# Nanobody variants against a Fis family regulator

A leucine lies exposed on a helix of the Fis family transcriptional regulator from Pseudoalteromonas, a hydrophobic side chain on a surface rich in glutamates and lysines. The nanobody (VHH) examined here is modelled against this surface. All structures and binding outcomes below come from computation, and none has been measured.

Target sequence, possibly one domain of the protein: MTKTEKRLDKVIRVALTQACELAKEHVHEFSWLTHTADLKKLPQSLKVSCYCKELPITAEQTQLISSLIIKELSAKDLTINVKAISFLKE

Starting nanobody, numbered sequentially along the chain: EVQLLESGGGEVQPGGSLRLSCAASGFTLSSDFMSWYRQAPGKQREWVSVIFSTGATFYAESVKGRFTISRDNAKNTLYLQMSSLRAEDTAVYYCVRYNSSKSPDLNPRRYYWGQGTLVTVKP

This is the structural model for those sequences.
Amino acid sequence: MTKTEKRLDKVIRVALTQACELAKEHVHEFSWLTHTADLKKLPQSLKVSCYCKELPITAEQTQLISSLIIKELSAKDLTINVKAISFLKE
Amino acid sequence: EVQLLESGGGEVQPGGSLRLSCAASGFTLSSDFMSWYRQAPGKQREWVSVIFSTGATFYAESVKGRFTISRDNAKNTLYLQMSSLRAEDTAVYYCVRYNSSKSPDLNPRRYYWGQGTLVTVKP
Repeated sequence: MTKTEKRLDKVIRVALTQACELAKEHVHEFSWLTHTADLKKLPQSLKVSCYCKELPITAEQTQLISSLIIKELSAKDLTINVKAISFLKE
Repeated sequence: EVQLLESGGGEVQPGGSLRLSCAASGFTLSSDFMSWYRQAPGKQREWVSVIFSTGATFYAESVKGRFTISRDNAKNTLYLQMSSLRAEDTAVYYCVRYNSSKSPDLNPRRYYWGQGTLVTVKP
């Protein structure tokens, strides 16, 4: 990875770590998240998978978790398509 | 300097209502996540409600349908309208700013807490 790509990878991890902690605090059913990204093809390549203890969660809960992810990434000048955020049973 | 000043707490009978206020200064309230948290004696703090910059609101299950978070952007003030109060709602209630602003710092300070206002629901 280039120096710029290493910085971008770290920024994504920091933002999503914070989003994960916020989601745990707000939604008991939320457990953890992972992401995939091709750093050369951002923002479209960024995908986030949220793992929940039970499914389904409510539409309100999915909107809350998605809003936290979007806002933490935006705070680092990163964007994500809401359709790239998935909810899975752990 | 960021300041958050809660008011409106007090004693109330079960089934009663209270409205909490949080006057904010040093930042624009509508640009951040604003939340209410509470802490009962001997317990960990607990998230109660959040309002996003978009105006979207969310509630903990324990208060859903009884509490309403709102804001007045012109007054830079956050509110929590509490209704149908129960003994288990007795706690110190905190106004909390989550600073979601863009920052070149990887780990900027995010949480700012008010001093709290006590709500006591008599048994």

That leucine is the target's Leu64, and the binder's CDR2 covers it with Phe52 and Phe58. The binder's framework residues Tyr37, Trp47 and Lys64 meet target Glu25, His26 and Glu60, respectively, while CDR3 reaches target Lys10 and the stretch from Lys71 to Asp77. Each design makes changes to the reference, the best binder so far, and is compared with it.

## R110A

Binder Arg110, in CDR3, sits close to the similarly charged target Lys76. With alanine there, predicted affinity increases, and this design becomes the reference. Ala110 makes no lasting contact, but binder Ser100 now hydrogen-bonds to target Glu72, and the backbone of binder Ser101 to target Lys76, although some nearby packing is lost. Removing the repulsion probably lets the loop settle.

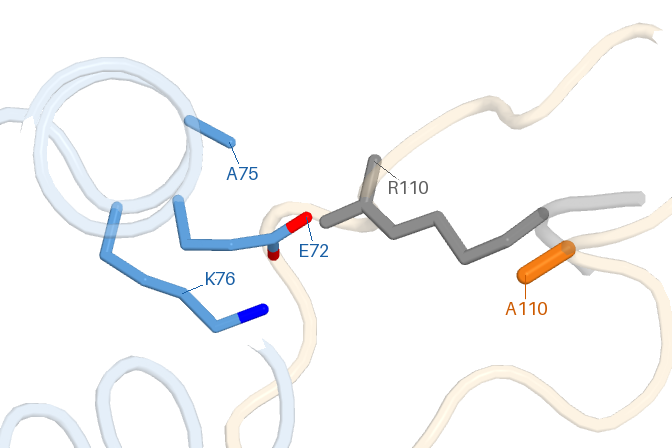
R110A near target Glu72, Ala75 and Lys76, with the old side chain gray, the new one orange and target residues blue. Only one of the repeated predictions is pictured each time, with dashes for its possible hydrogen bonds; some don't hold up in repeat predictions, and the text doesn't count them.

## F52Y

This change adds a hydroxyl to binder Phe52, which rests on target Leu64, Ser67 and Leu68. The result is a much poorer predicted binder, with no reliably modelled pose. The hydroxyl may lack room or a polar partner in this patch.

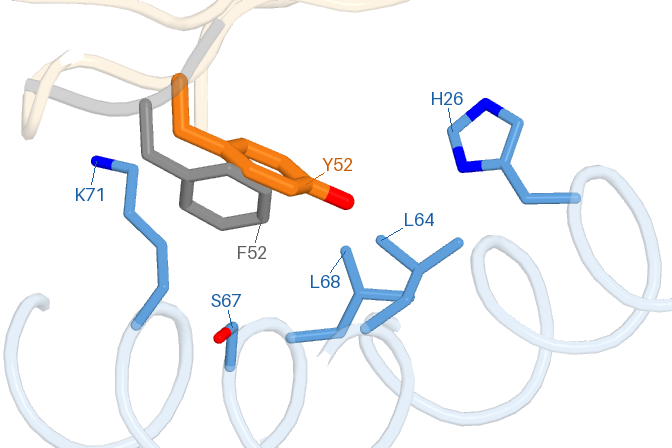
F52Y beside target Leu64, Ser67, Leu68 and Lys71.

## F58L/Y98Q

Binder Phe58 lies across target Glu60, Gln63 and Leu64, while Tyr98 in CDR3 contacts target Leu22 and hydrogen-bonds to Glu72. Replacing them with leucine and glutamine sharply decreases predicted affinity. The binder cannot be placed with confidence. Losing both rings plausibly removes much of the packing, but this design cannot apportion the loss.

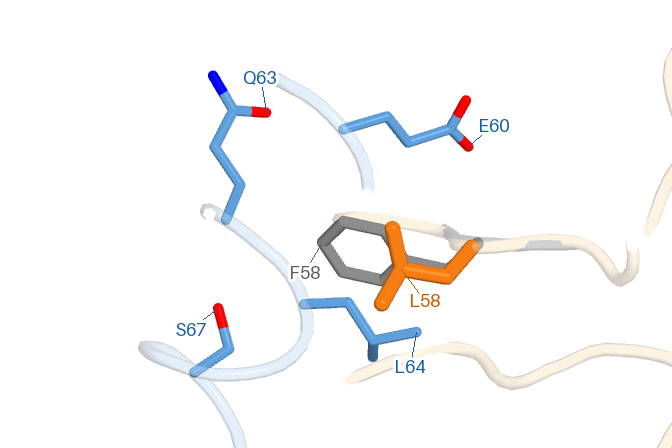
F58L laid onto the reference pose, with target Glu60, Gln63 and Leu64.

## S100Y/P104T

In CDR3, Ser100 hydrogen-bonds to target Glu72 and Pro104 leans on target Lys10. Tyrosine and threonine here give a poorer predicted binder. Tyr100 keeps the bond and packs against target Lys71, Glu72 and Ala75, and the Thr104 backbone bonds to target Arg7. However, binder Tyr98 lets go of target Glu72, and binder Lys102 loses its salt bridge to target Asp77. The new contacts may displace more valuable ones.

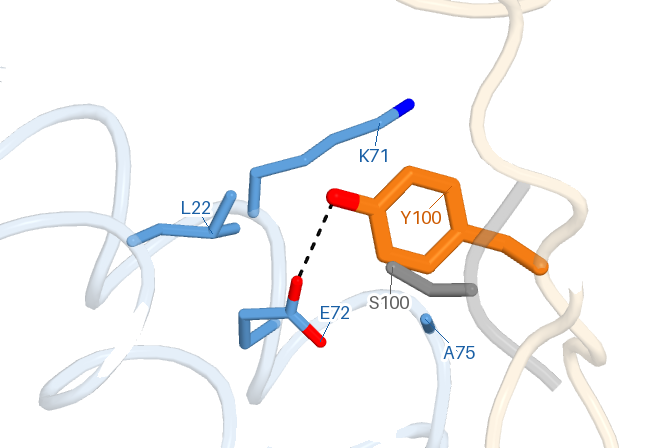
S100Y with target Leu22, Lys71, Glu72 and Ala75.

## F58L/S103M

Leucine replaces binder Phe58 over target Glu60, Gln63 and Leu64, and methionine replaces Ser103 in CDR3, whose backbone bonds to target Lys76. Predicted affinity decreases greatly. No dependable pose emerges to explain why, though the change shared with F58L/Y98Q puts suspicion on Leu58.

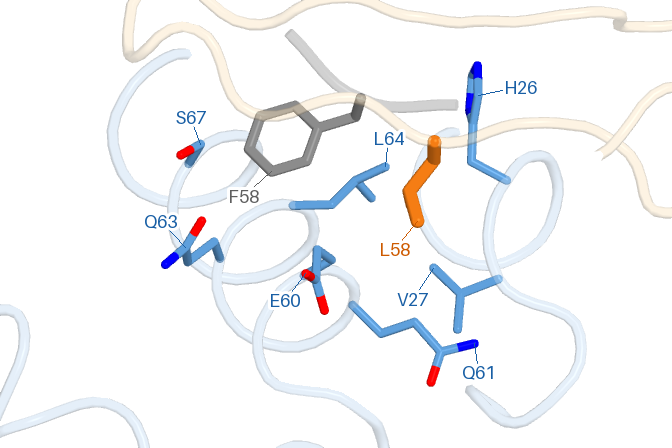
F58L among target His26, Glu60, Gln63 and Leu64.

## F33L/P104L

Phe33 in CDR1 touches target Leu22 and Lys71, and Pro104 in CDR3 touches target Lys10. With both changed to leucine, the design is a much better predicted binder and becomes the reference. Leu104 spreads over target Lys10, Val11 and Lys76. Leu33 keeps only target Lys71, and binder Trp47 loses its hydrogen bond to target His26.

Lysine has a long hydrocarbon stem beneath its charge, so lysines and a valine can form a hydrophobic seat. Filling it is a likely source of the gain, although neither change is tested alone.

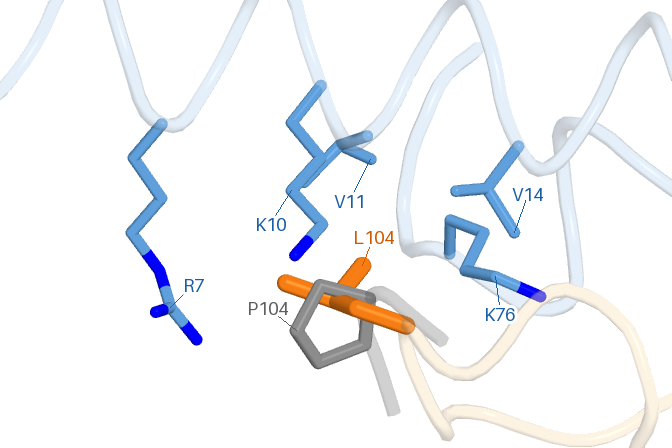
P104L with target Lys10, Val11, Val14 and Lys76.

## K102G/S103G

Glycines replace two CDR3 residues that only graze the target in this reference, Lys102 at target Ala75, Lys76 and Asp77, and Ser103 at target Val14 and Lys76. A large decrease in predicted affinity follows, and the pose becomes uncertain. Consecutive glycines may leave the loop too flexible to hold the neighbouring Leu104 in place.

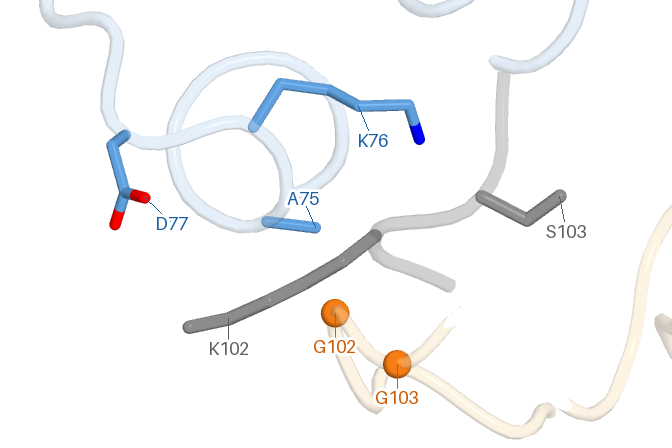
K102G/S103G laid onto the reference pose, near target Ala75, Lys76 and Asp77.

## S53D/P108A

Ser53 in CDR2 has no stable target contact, and Pro108 in CDR3 just brushes target Gln18. Changing them to aspartate and alanine increases predicted affinity, so both are carried into a new reference. Asp53 forms a salt bridge with target Lys71. Ala108 has no steady partner, but binder Leu106 now packs against target Gln18. The charge pair, a more relaxed loop or both could be responsible.

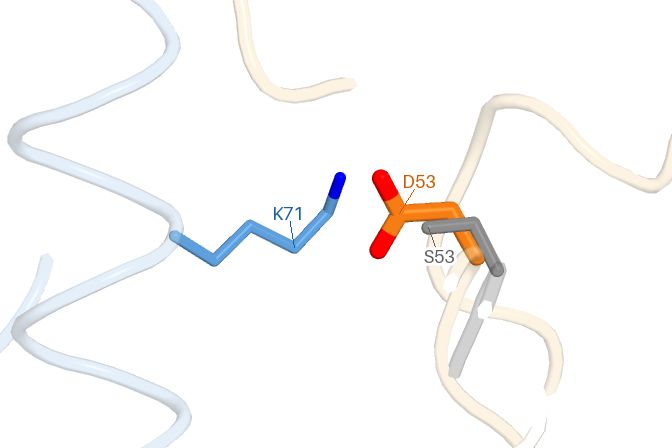
S53D with target Lys71.

## Y98R/L104D

Binder Tyr98, on target Leu22 and Glu72, becomes arginine, and binder Leu104, on target Lys10, Val11, Val14 and Lys76, becomes aspartate. This is a poorer predicted binder. Arg98 forms a salt bridge with target Glu72 but leaves Leu22, and Asp104 keeps only a backbone bond to target Arg7. Hydrogen bonds also shift elsewhere in CDR3. The new polar contacts apparently do not repay the lost hydrophobic packing.

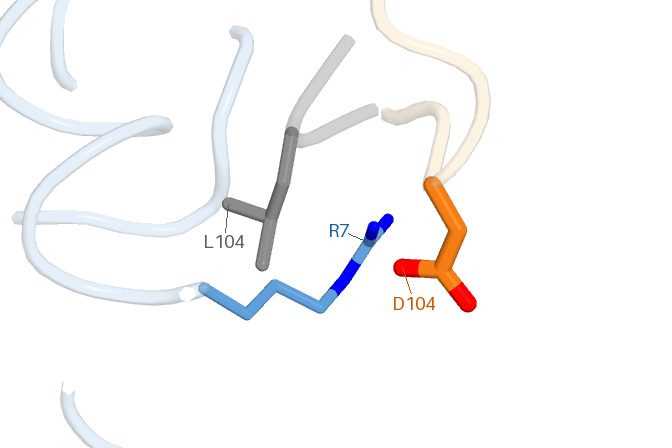
L104D near target Arg7, with the reference binder laid onto the new pose.

## L104Q

Binder Leu104 alone changes, putting glutamine against target Lys10, Val11, Val14 and Lys76. Predicted affinity decreases. Gln104 merely skims target Lys10 and the valines, and binder Tyr37 loses its packing against target Glu25. This single change supports a preference for a hydrophobic side chain at 104, since even an uncharged polar one does less well.

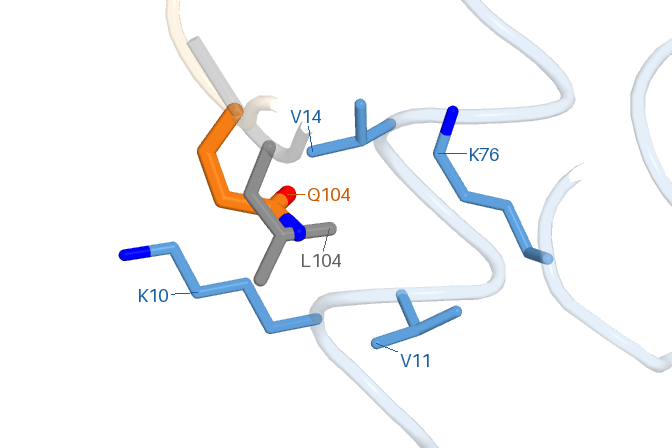
L104Q beside target Lys10, Val11, Val14 and Lys76.

## F58M/S101G

Methionine takes the place of binder Phe58 on target Glu60, Gln63 and Leu64, and glycine that of binder Ser101, whose backbone bonds to target Lys76. The design is a far poorer predicted binder. Gly101 retains the bond, but Met58 misses target Gln63. Binder Trp47 also comes off target Leu64, and binder Leu33 and Phe52 off target Lys71, suggesting that the ring helps seat its neighbours.

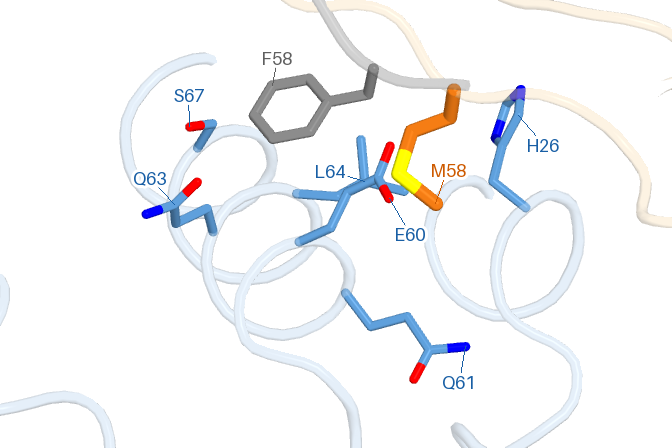
F58M with target His26, Glu60, Gln63 and Leu64.

## L33E/V50N

Binder Leu33 rests against target Lys71, and Val50 in CDR2 lightly touches target His26 and Leu64. With glutamate and asparagine in their places, predicted affinity decreases steeply, and no trustworthy pose remains. Although glutamate could in principle pair with the lysine, burying polar groups near the target's leucines probably costs too much in lost hydration.

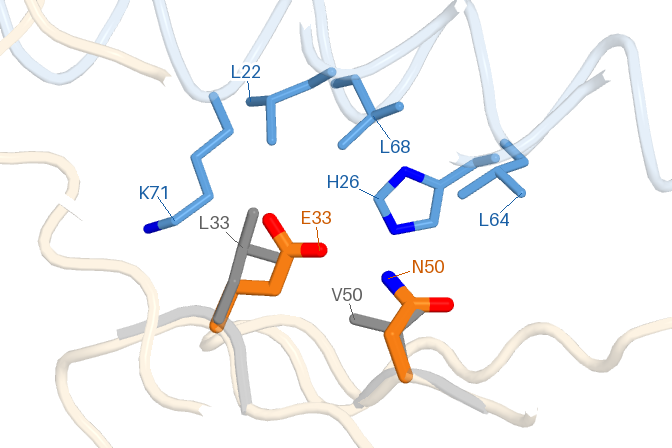
L33E/V50N laid onto the reference pose, with target His26, Leu64, Leu68 and Lys71.

## N99D/L104D

Aspartates replace two CDR3 residues: Asn99, which has no steady target contact, and Leu104, which covers target Lys10, Val11, Val14 and Lys76. The pair makes a much poorer predicted binder. Asp99 finds no partner, and Asp104 hardly reaches target Val14 and Lys76. Binder Ser101 and Lys102 lose their links to target Lys76 and Asp77. Nearby lysines do not seem enough to make this patch suit an acid, and Asp99 may add to the disturbance.

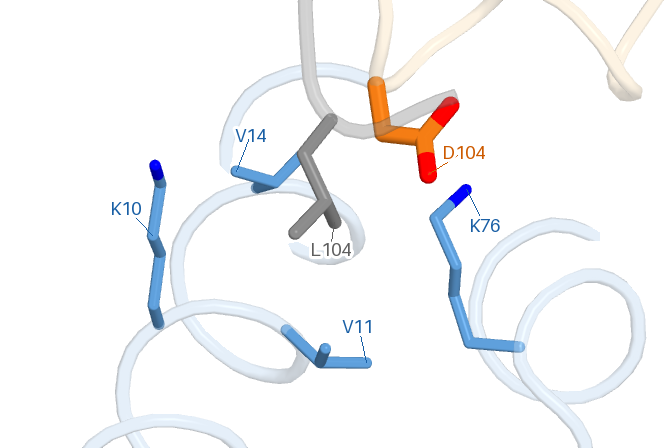
L104D with target Lys10, Val11, Val14 and Lys76.

## F52T/K102G

Binder Phe52, now spanning target Leu64, Ser67, Leu68 and Lys71, becomes threonine. Binder Lys102, paired with target Asp77, becomes glycine. Predicted affinity decreases by a wide margin. Thr52 only grazes target Ser67, and Gly102 makes faint contact with target Ala75 and Lys76. The missing ring and the missing salt bridge may both contribute.

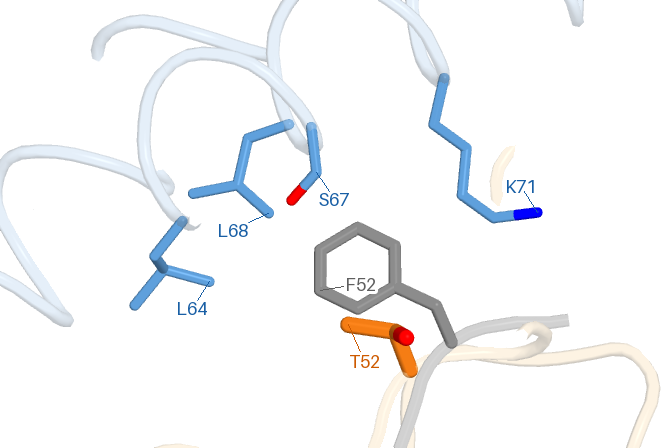
F52T beside target Leu64, Ser67, Leu68 and Lys71.

## L33V/F58Y

Binder Leu33, on target Lys71, shortens to valine, while binder Phe58, on target Glu60, Gln63 and Leu64, gains a hydroxyl. The outcome is a far poorer predicted binder. Both new residues keep those partners, and Tyr58 adds a hydrogen bond to target Ser67. Binder Tyr111 gains packing against target Leu22 as binder Tyr37 loses it against target Glu25. These contacts do not explain so large a loss.

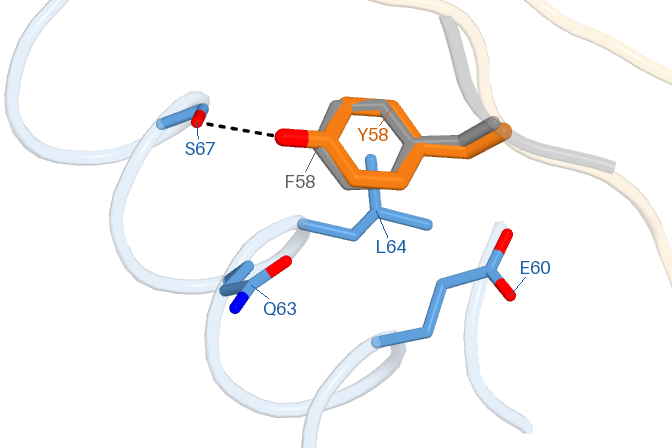
F58Y with target Glu60, Gln63, Leu64 and Ser67.

## L33K/S101D

Lysine replaces binder Leu33 beside target Lys71, and aspartate replaces binder Ser101, the backbone partner of target Lys76. Predicted affinity decreases sharply, and the complex has no well-defined arrangement. Repulsion between Lys33 and target Lys71 is a plausible cause, though Asp101 cannot be excluded.

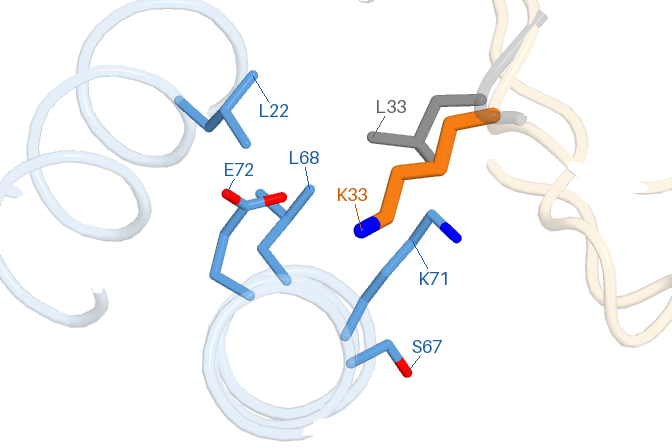
L33K laid onto the reference pose, near target Leu22, Leu68 and Lys71.

## F58L

Here leucine replaces binder Phe58 over target Glu60, Gln63 and Leu64 with no accompanying change. That is enough to give a much poorer predicted binder. Leu58 holds only target Leu64. As in F58M/S101G, binder Trp47 leaves target Leu64, and binder Leu33 and Phe52 leave target Lys71. The broad, flat ring appears to support this whole side of the interface.

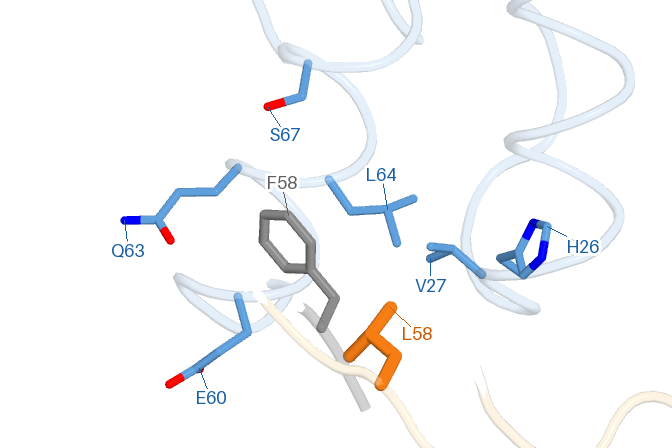
F58L beside target His26, Glu60, Gln63 and Leu64.

## What this target wants from a binder

The best design overall is F33L/S53D/P104L/P108A/R110A, a much better predicted binder than the start, with a confidently modelled interface.

Its sequence: EVQLLESGGGEVQPGGSLRLSCAASGFTLSSDLMSWYRQAPGKQREWVSVIFDTGATFYAESVKGRFTISRDNAKNTLYLQMSSLRAEDTAVYYCVRYNSSKSLDLNARAYYWGQGTLVTVKP

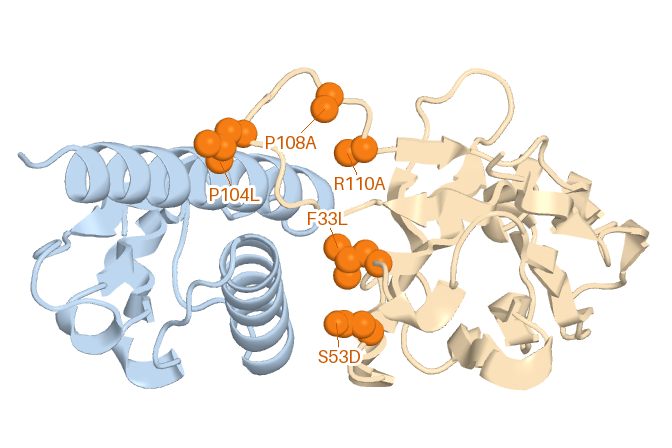
The whole final complex, with the target pale blue, the binder pale orange and side chains that differ from the start as orange spheres.

The predictions favor hydrophobic anchors on two patches. Around target Leu64, they favor phenylalanine at binder positions 52 and 58, each supported by a single change, with Trp47 and Leu33 alongside. On target Lys10, Val11, Val14 and Lys76, they favor leucine at binder position 104.

Around these anchors, the favored design matches the target's polar groups. Binder Asp53, Lys64 and Lys102 pair with target Lys71, Glu60 and Asp77, respectively, and binder Tyr37 and Tyr98 hydrogen-bond to target Glu25 and Glu72. The CDR3 backbone engages target Lys76, near which a small neutral residue at binder position 110 is preferred to arginine.

The predictions disfavor shrinking or hydroxylating either phenylalanine, placing polar residues at binder position 104 or charges at 33, and introducing glycines at 101 to 103. Several of these cautions rest on paired changes, so they are less certain for any one position.